Student: What is the target, and where does the binder sit on it?

Tutor: It is a CENP-V/GFA domain-containing protein from Alphaproteobacteria, possibly just one domain of it. The site combines strands and loops, with small nonpolar side chains and exposed backbone among charged residues.

Student: The target sequence is MALLTGGCLCGAVAYRLEHLPGDVADICFCRECRKASGAAGLPWVQVPPARFAVTKGTARGFAFSKAATRWFCGDCGTPLYMTDPEGRSVGVTLGSLDEPEAIRPTTQGWVCERVSWQGLDAGLPAFEKSPPYDL

The starting design, a 94-residue minibinder, is GLLKDVKVDIKEVQDQLFYATFIAKNGTKAFASIYRSELLDEYLFALIVPDKKNGGYQLLPADAIASKKDLTEEEALALAKEFFKESFKENGFD

How are its variants judged?

Tutor: Every structure is computed, and every change in binding reflects how a prediction rates the interface, with nothing measured. Each variant is compared with the incumbent, the best design so far.

Student: What happens with leucine in place of the binder's Phe31 and aspartate in place of Ser37?

Tutor: The variant underperforms badly in silico, with no reliable placement on the target. In the starting design, Phe31 rests against the target's Glu86, and Ser37 hydrogen-bonds to the target's Glu18. Aspartate could repel that glutamate, though either edit may be responsible.

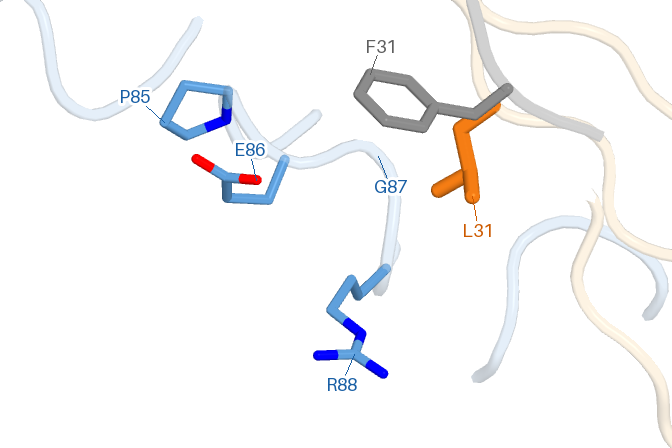
Leucine (orange) in place of Phe31 (gray), overlaid on the earlier pose, with target residues Pro85 to Arg88 in blue. These views use one predicted model apiece and draw its polar contacts as dashes; the text goes by what most predictions agree on, which may be fewer bonds.

Student: How about glutamine in place of Leu17 and aspartate in place of Tyr57?

Tutor: This pair also underperforms by a wide margin, leaving the pose uncertain. Leu17 ordinarily covers the target's Pro48, while Tyr57 lies against its Pro85 and makes a backbone hydrogen bond to its Thr83. Proline rings suit nonpolar partners, so both edits plausibly give up useful packing.

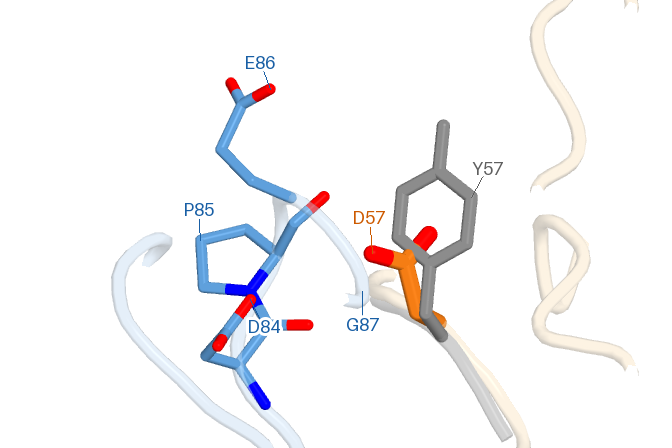
Aspartate in place of Tyr57, overlaid on the earlier pose near target residues Asp84 to Gly87.

Student: And asparagine in place of Leu39, with methionine in place of Ala46?

Tutor: The predictions have it underperforming heavily, without a dependable binding mode. Leu39, in a binder loop, nestles against the target's Met1, Ala2, Leu3 and Glu18, and Ala46 meets the target's Pro49. Asparagine may be too polar or methionine too bulky; the pairing cannot tell us which.

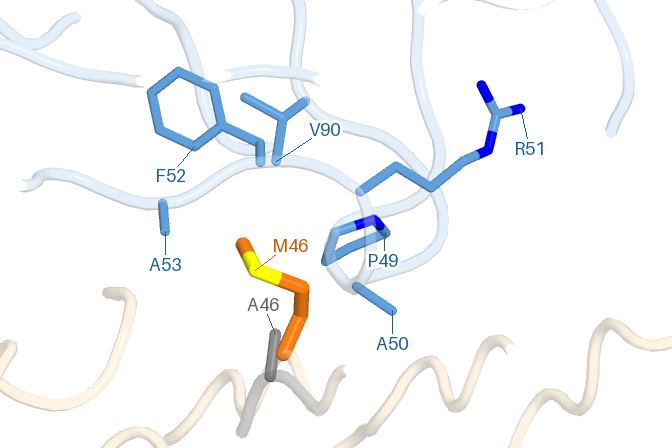
Methionine in place of Ala46, overlaid on the earlier pose beside target residues Pro49 to Ala53.

Student: What about valine in place of Phe31 and glycine in place of Asp63?

Tutor: That outperforms the starting design in silico and becomes the incumbent. Val31, on the binder's third strand, touches the target's Gly87, where phenylalanine touched Glu86. Binder Ile48 now reaches target Thr83, and binder Tyr57 adds packing against target Asp84 and a backbone hydrogen bond to Thr69, although binder Ser33 leaves target Pro49. A smaller residue may let the sheet settle differently. Position 63 has no persistent contact either way, but its edit could still contribute.

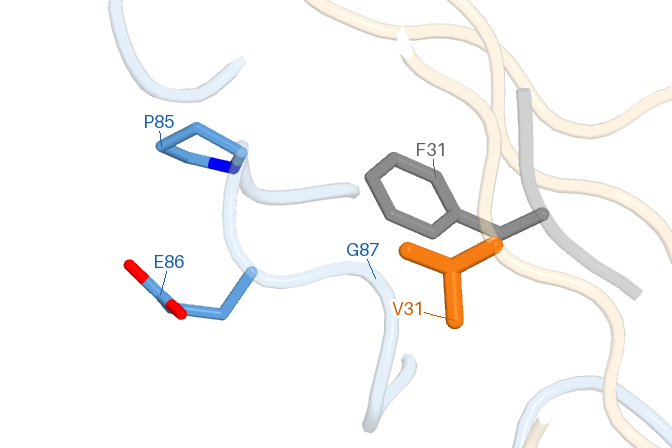
Valine in place of Phe31, beside the target's Pro85, Glu86 and Gly87.

Student: With those edits kept, what does tryptophan in place of Tyr35 do?

Tutor: It underperforms sharply, and no trustworthy pose emerges. Tyr35, also on the third strand, hydrogen-bonds to the target's Glu18 and lies against both that residue and Arg51. Tryptophan is larger and lacks the hydroxyl, so it probably cannot reproduce that fit.

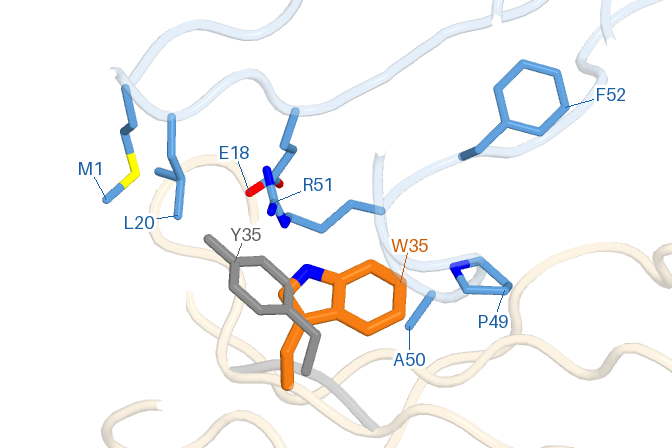
Tryptophan in place of Tyr35, overlaid on the earlier pose near the target's Glu18, Ala50 and Arg51.

Student: Suppose tryptophan in place of Tyr35 comes with tyrosine in place of Asn54?

Tutor: Again the variant falls far short in silico, with its position unresolved. In the incumbent, loop residue Asn54 touches the target's Gly61. Tryptophan alone already causes such a drop, so we learn only that Tyr54 does not rescue it.

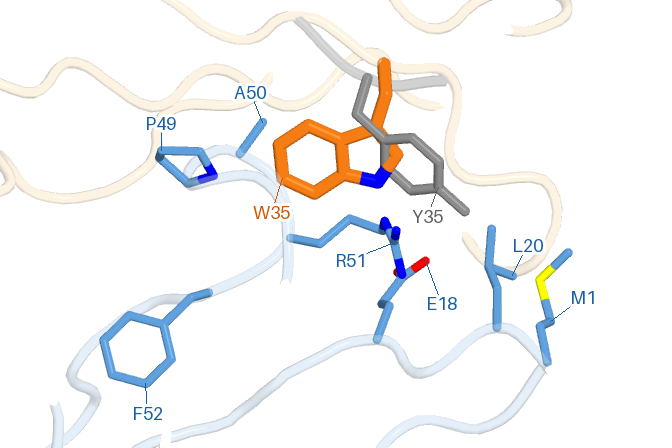
Tryptophan in place of Tyr35 in the paired variant, overlaid on the earlier pose near the target's Glu18 and Arg51.

Student: How does lysine in place of Leu44 fare?

Tutor: It underperforms severely, yielding no convincing complex. Leu44, on the binder's fourth strand, sits against the target's Ala50. An alanine methyl group offers nothing to compensate a charge, which likely explains the preference for leucine.

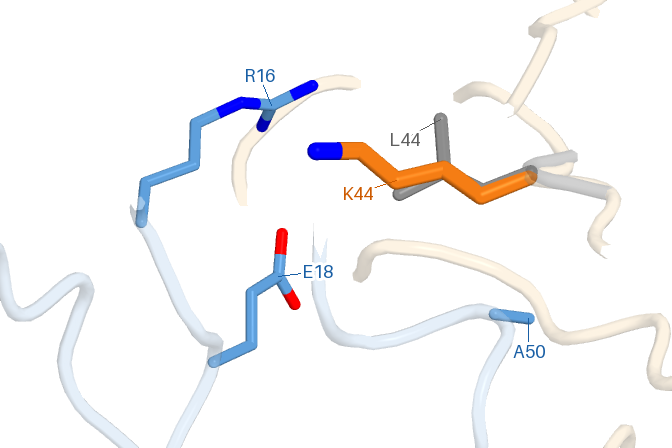
Lysine in place of Leu44, overlaid on the earlier pose near the target's Arg16, Glu18 and Ala50.

Student: And lysine in place of Ile48, along the same strand?

Tutor: The computed result is another steep underperformance, with no assured pose. Ile48 fits among the target's Pro49, Thr83 and Gly87. Although acidic target residues lie nearby, that space may be too confined for a long, charged side chain.

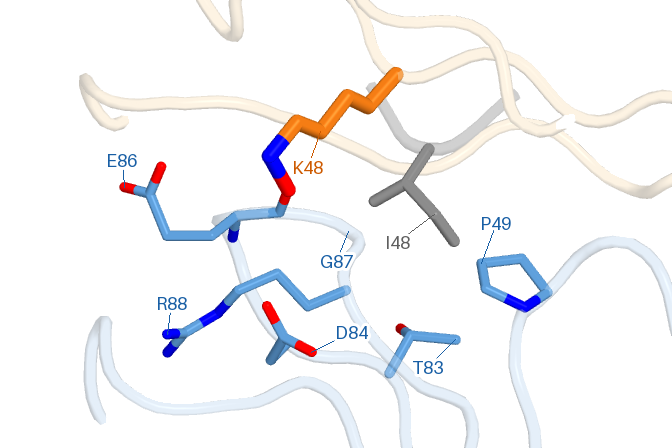
Lysine in place of Ile48, with the target's Pro49, Thr83, Asp84, Glu86 and Gly87.

Student: What comes of serine in place of Val31 and leucine in place of Asp51?

Tutor: They roughly match the incumbent in silico, so it stays. Ser31 trades valine's contact with the target's Gly87 for a hydrogen bond to the Glu86 backbone, while binder position 51 remains peripheral. Binder Lys29 gains a salt bridge to target Glu86, and binder Ala62 meets target Ala53, but the binder's Ile48 and Asn54 lose their respective contacts with Thr83 and Gly61. The gains and losses may cancel.

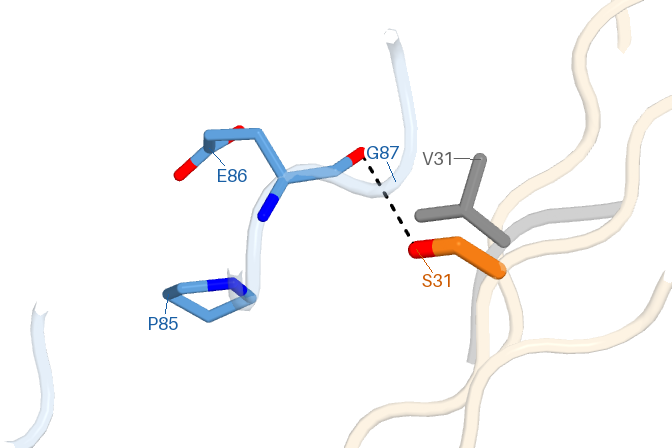
Serine in place of Val31, next to the target's Pro85, Glu86 and Gly87.

Student: What about leucine in place of Lys29 and arginine in place of Leu39?

Tutor: Together they underperform by a long way. Position 29 only grazes the target's Pro85 and Glu86 with either side chain. Arg39 keeps the target's Met1 but loses Ala2, Leu3 and Glu18, and shows no salt bridge to that glutamate. This lost packing is the likelier cause, though the edits are not separated.

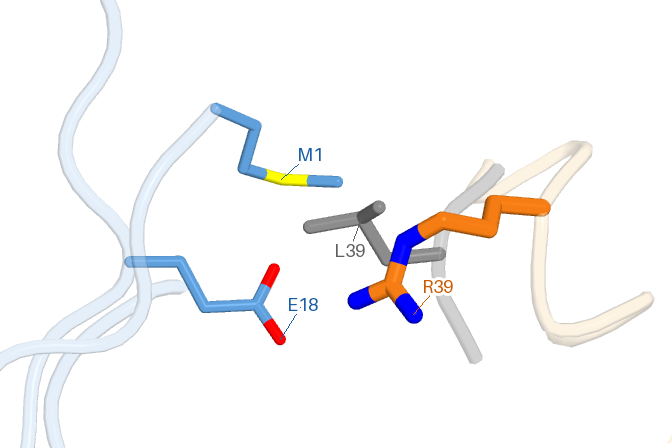
Arginine in place of Leu39 near the target's Met1 and Glu18, with the earlier binder overlaid on the new pose.

Student: What is the effect of glutamate in place of Phe45?

Tutor: In silico it underperforms drastically, and the placement becomes unreliable. Phe45 merely brushes the target's Ala50, so contacts do not explain this. Strand side chains alternate faces, and with binder neighbors 44 and 46 facing the target, Phe45 may support the binder's own core.

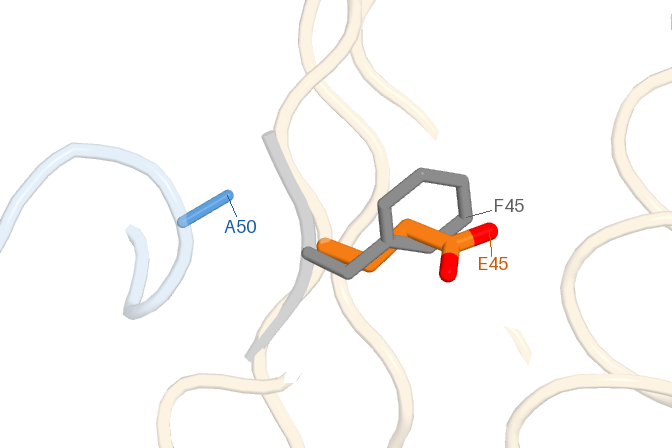
Glutamate in place of Phe45, near the target's Ala50.

Student: And lysine in place of Gly63, with leucine in place of Phe93?

Tutor: The variant performs about level with the incumbent and is not kept. Neither position holds a lasting target contact before or after, though binder Ala46 picks up target Ala50. Glycine therefore seems dispensable at 63.

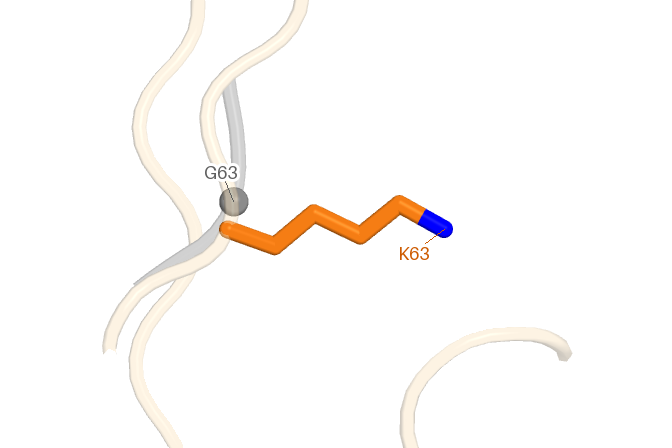
Lysine in place of Gly63, with no target residue close enough to draw.

Student: How does glutamate in place of Leu39 do?

Tutor: It greatly underperforms in the predictions. Like arginine, it retains only the target's Met1, giving up Ala2, Leu3 and Glu18, and a new salt bridge from binder Lys29 to target Glu86 does not compensate. Here the edit stands alone. Repulsion from Glu18 may contribute, but lost nonpolar packing would fit all three replacements at this position.

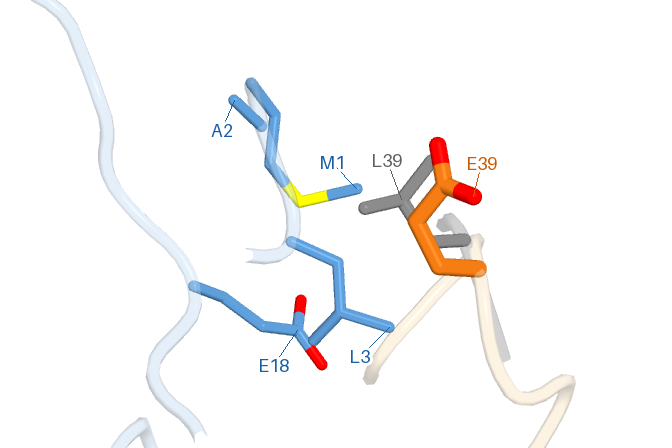
Glutamate in place of Leu39, with the target's Met1, Ala2, Leu3 and Glu18.

Student: What happens with aspartate in place of Tyr19 and phenylalanine in place of Leu59?

Tutor: The pair underperforms by a large margin. Tyr19 lies along the target's Arg88 and hydrogen-bonds to its backbone; aspartate substitutes a salt bridge. Position 59 moves from the target's Phe52 to its Pro49, Thr83, Asp84, Pro85 and Val90. Meanwhile the binder's Val31 loses Gly87, Ile48 loses Thr83, and Tyr57 loses its bond to Thr69. Either edit could be disturbing the fit, and new contacts evidently do not guarantee a better prediction.

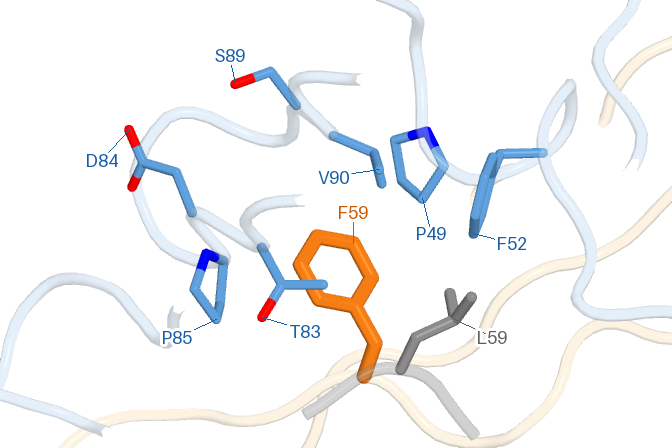
Phenylalanine in place of Leu59, among the target's Pro49, Phe52, Thr83, Asp84, Pro85 and Val90.

Student: And glycine in place of Tyr19?

Tutor: This too underperforms strongly in silico. Glycine makes no lasting target contact, forfeiting both the packing and the hydrogen bond at the target's Arg88, and it may also loosen the binder's second strand. Tyrosine's ring and hydroxyl seem valuable here, which would fit the aspartate result too.

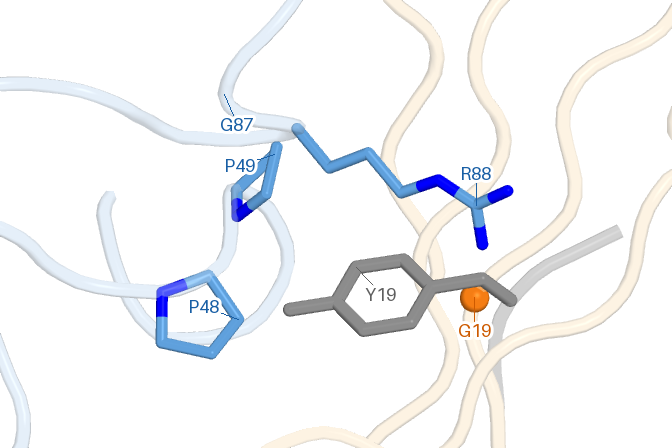
Glycine in place of Tyr19, near the target's Pro48, Pro49, Gly87 and Arg88.

Student: What does asparagine in place of Ile48 do?

Tutor: It outperforms the incumbent in silico and takes over. Asn48 gives up the target's Pro49 and Thr83, keeps Gly87, and hydrogen-bonds to the Asp84 backbone. Binder Leu59 now covers target Pro49, and binder Ala62 meets target Ala53. A compact, neutral amide can apparently satisfy exposed backbone that isoleucine cannot, without lysine's length or charge.

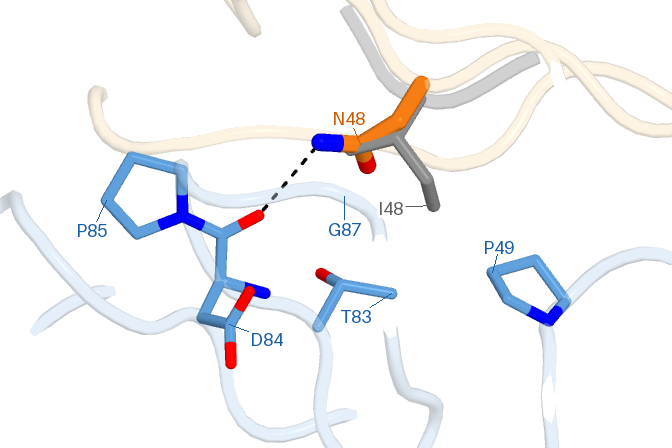
Asparagine in place of Ile48, with the target's Pro49, Thr83, Asp84, Pro85 and Gly87.

Student: Which design is best overall?

Tutor: The one carrying valine in place of Phe31, asparagine in place of Ile48 and glycine in place of Asp63. It far outperforms the start in silico, with a confidently predicted interface.

Its sequence is GLLKDVKVDIKEVQDQLFYATFIAKNGTKAVASIYRSELLDEYLFALNVPDKKNGGYQLLPAGAIASKKDLTEEEALALAKEFFKESFKENGFD

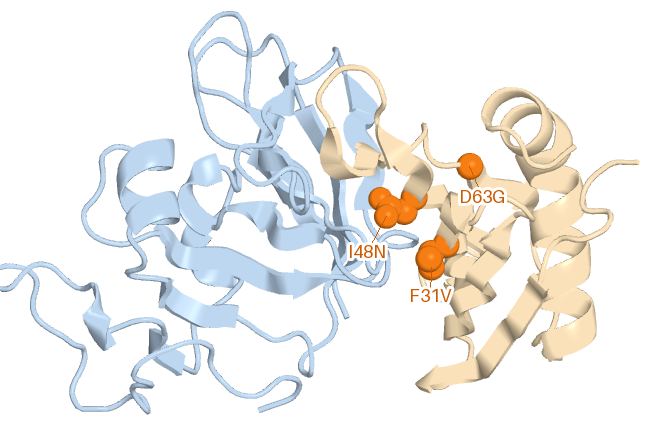
The whole final complex, with the target pale blue, the binder pale orange and side chains differing from the start as orange spheres.

Student: So what does this target want from a binder?

Tutor: The predictions favor nonpolar packing combined with neutral hydrogen-bonding groups. Single edits support the binder's Tyr19 against target Arg88, Tyr35 against Glu18 and Arg51, Leu39 on the target's N-terminal patch, Leu44 over Ala50, and Asn48 at the Asp84 backbone. Phe45 also matters, perhaps for the fold.

Binder position 31 appears to suit a small residue, valine or serine. Evidence is weaker for the binder's Leu17, Ser37, Ala46, Tyr57 and Leu59, which change only in pairs, but the modelled contacts argue for keeping them. The predictions disfavor the charges tried at binder positions 39, 44, 45 and 48, tryptophan at 35, and removing the ring at 19, even in a variant that gains a salt bridge there.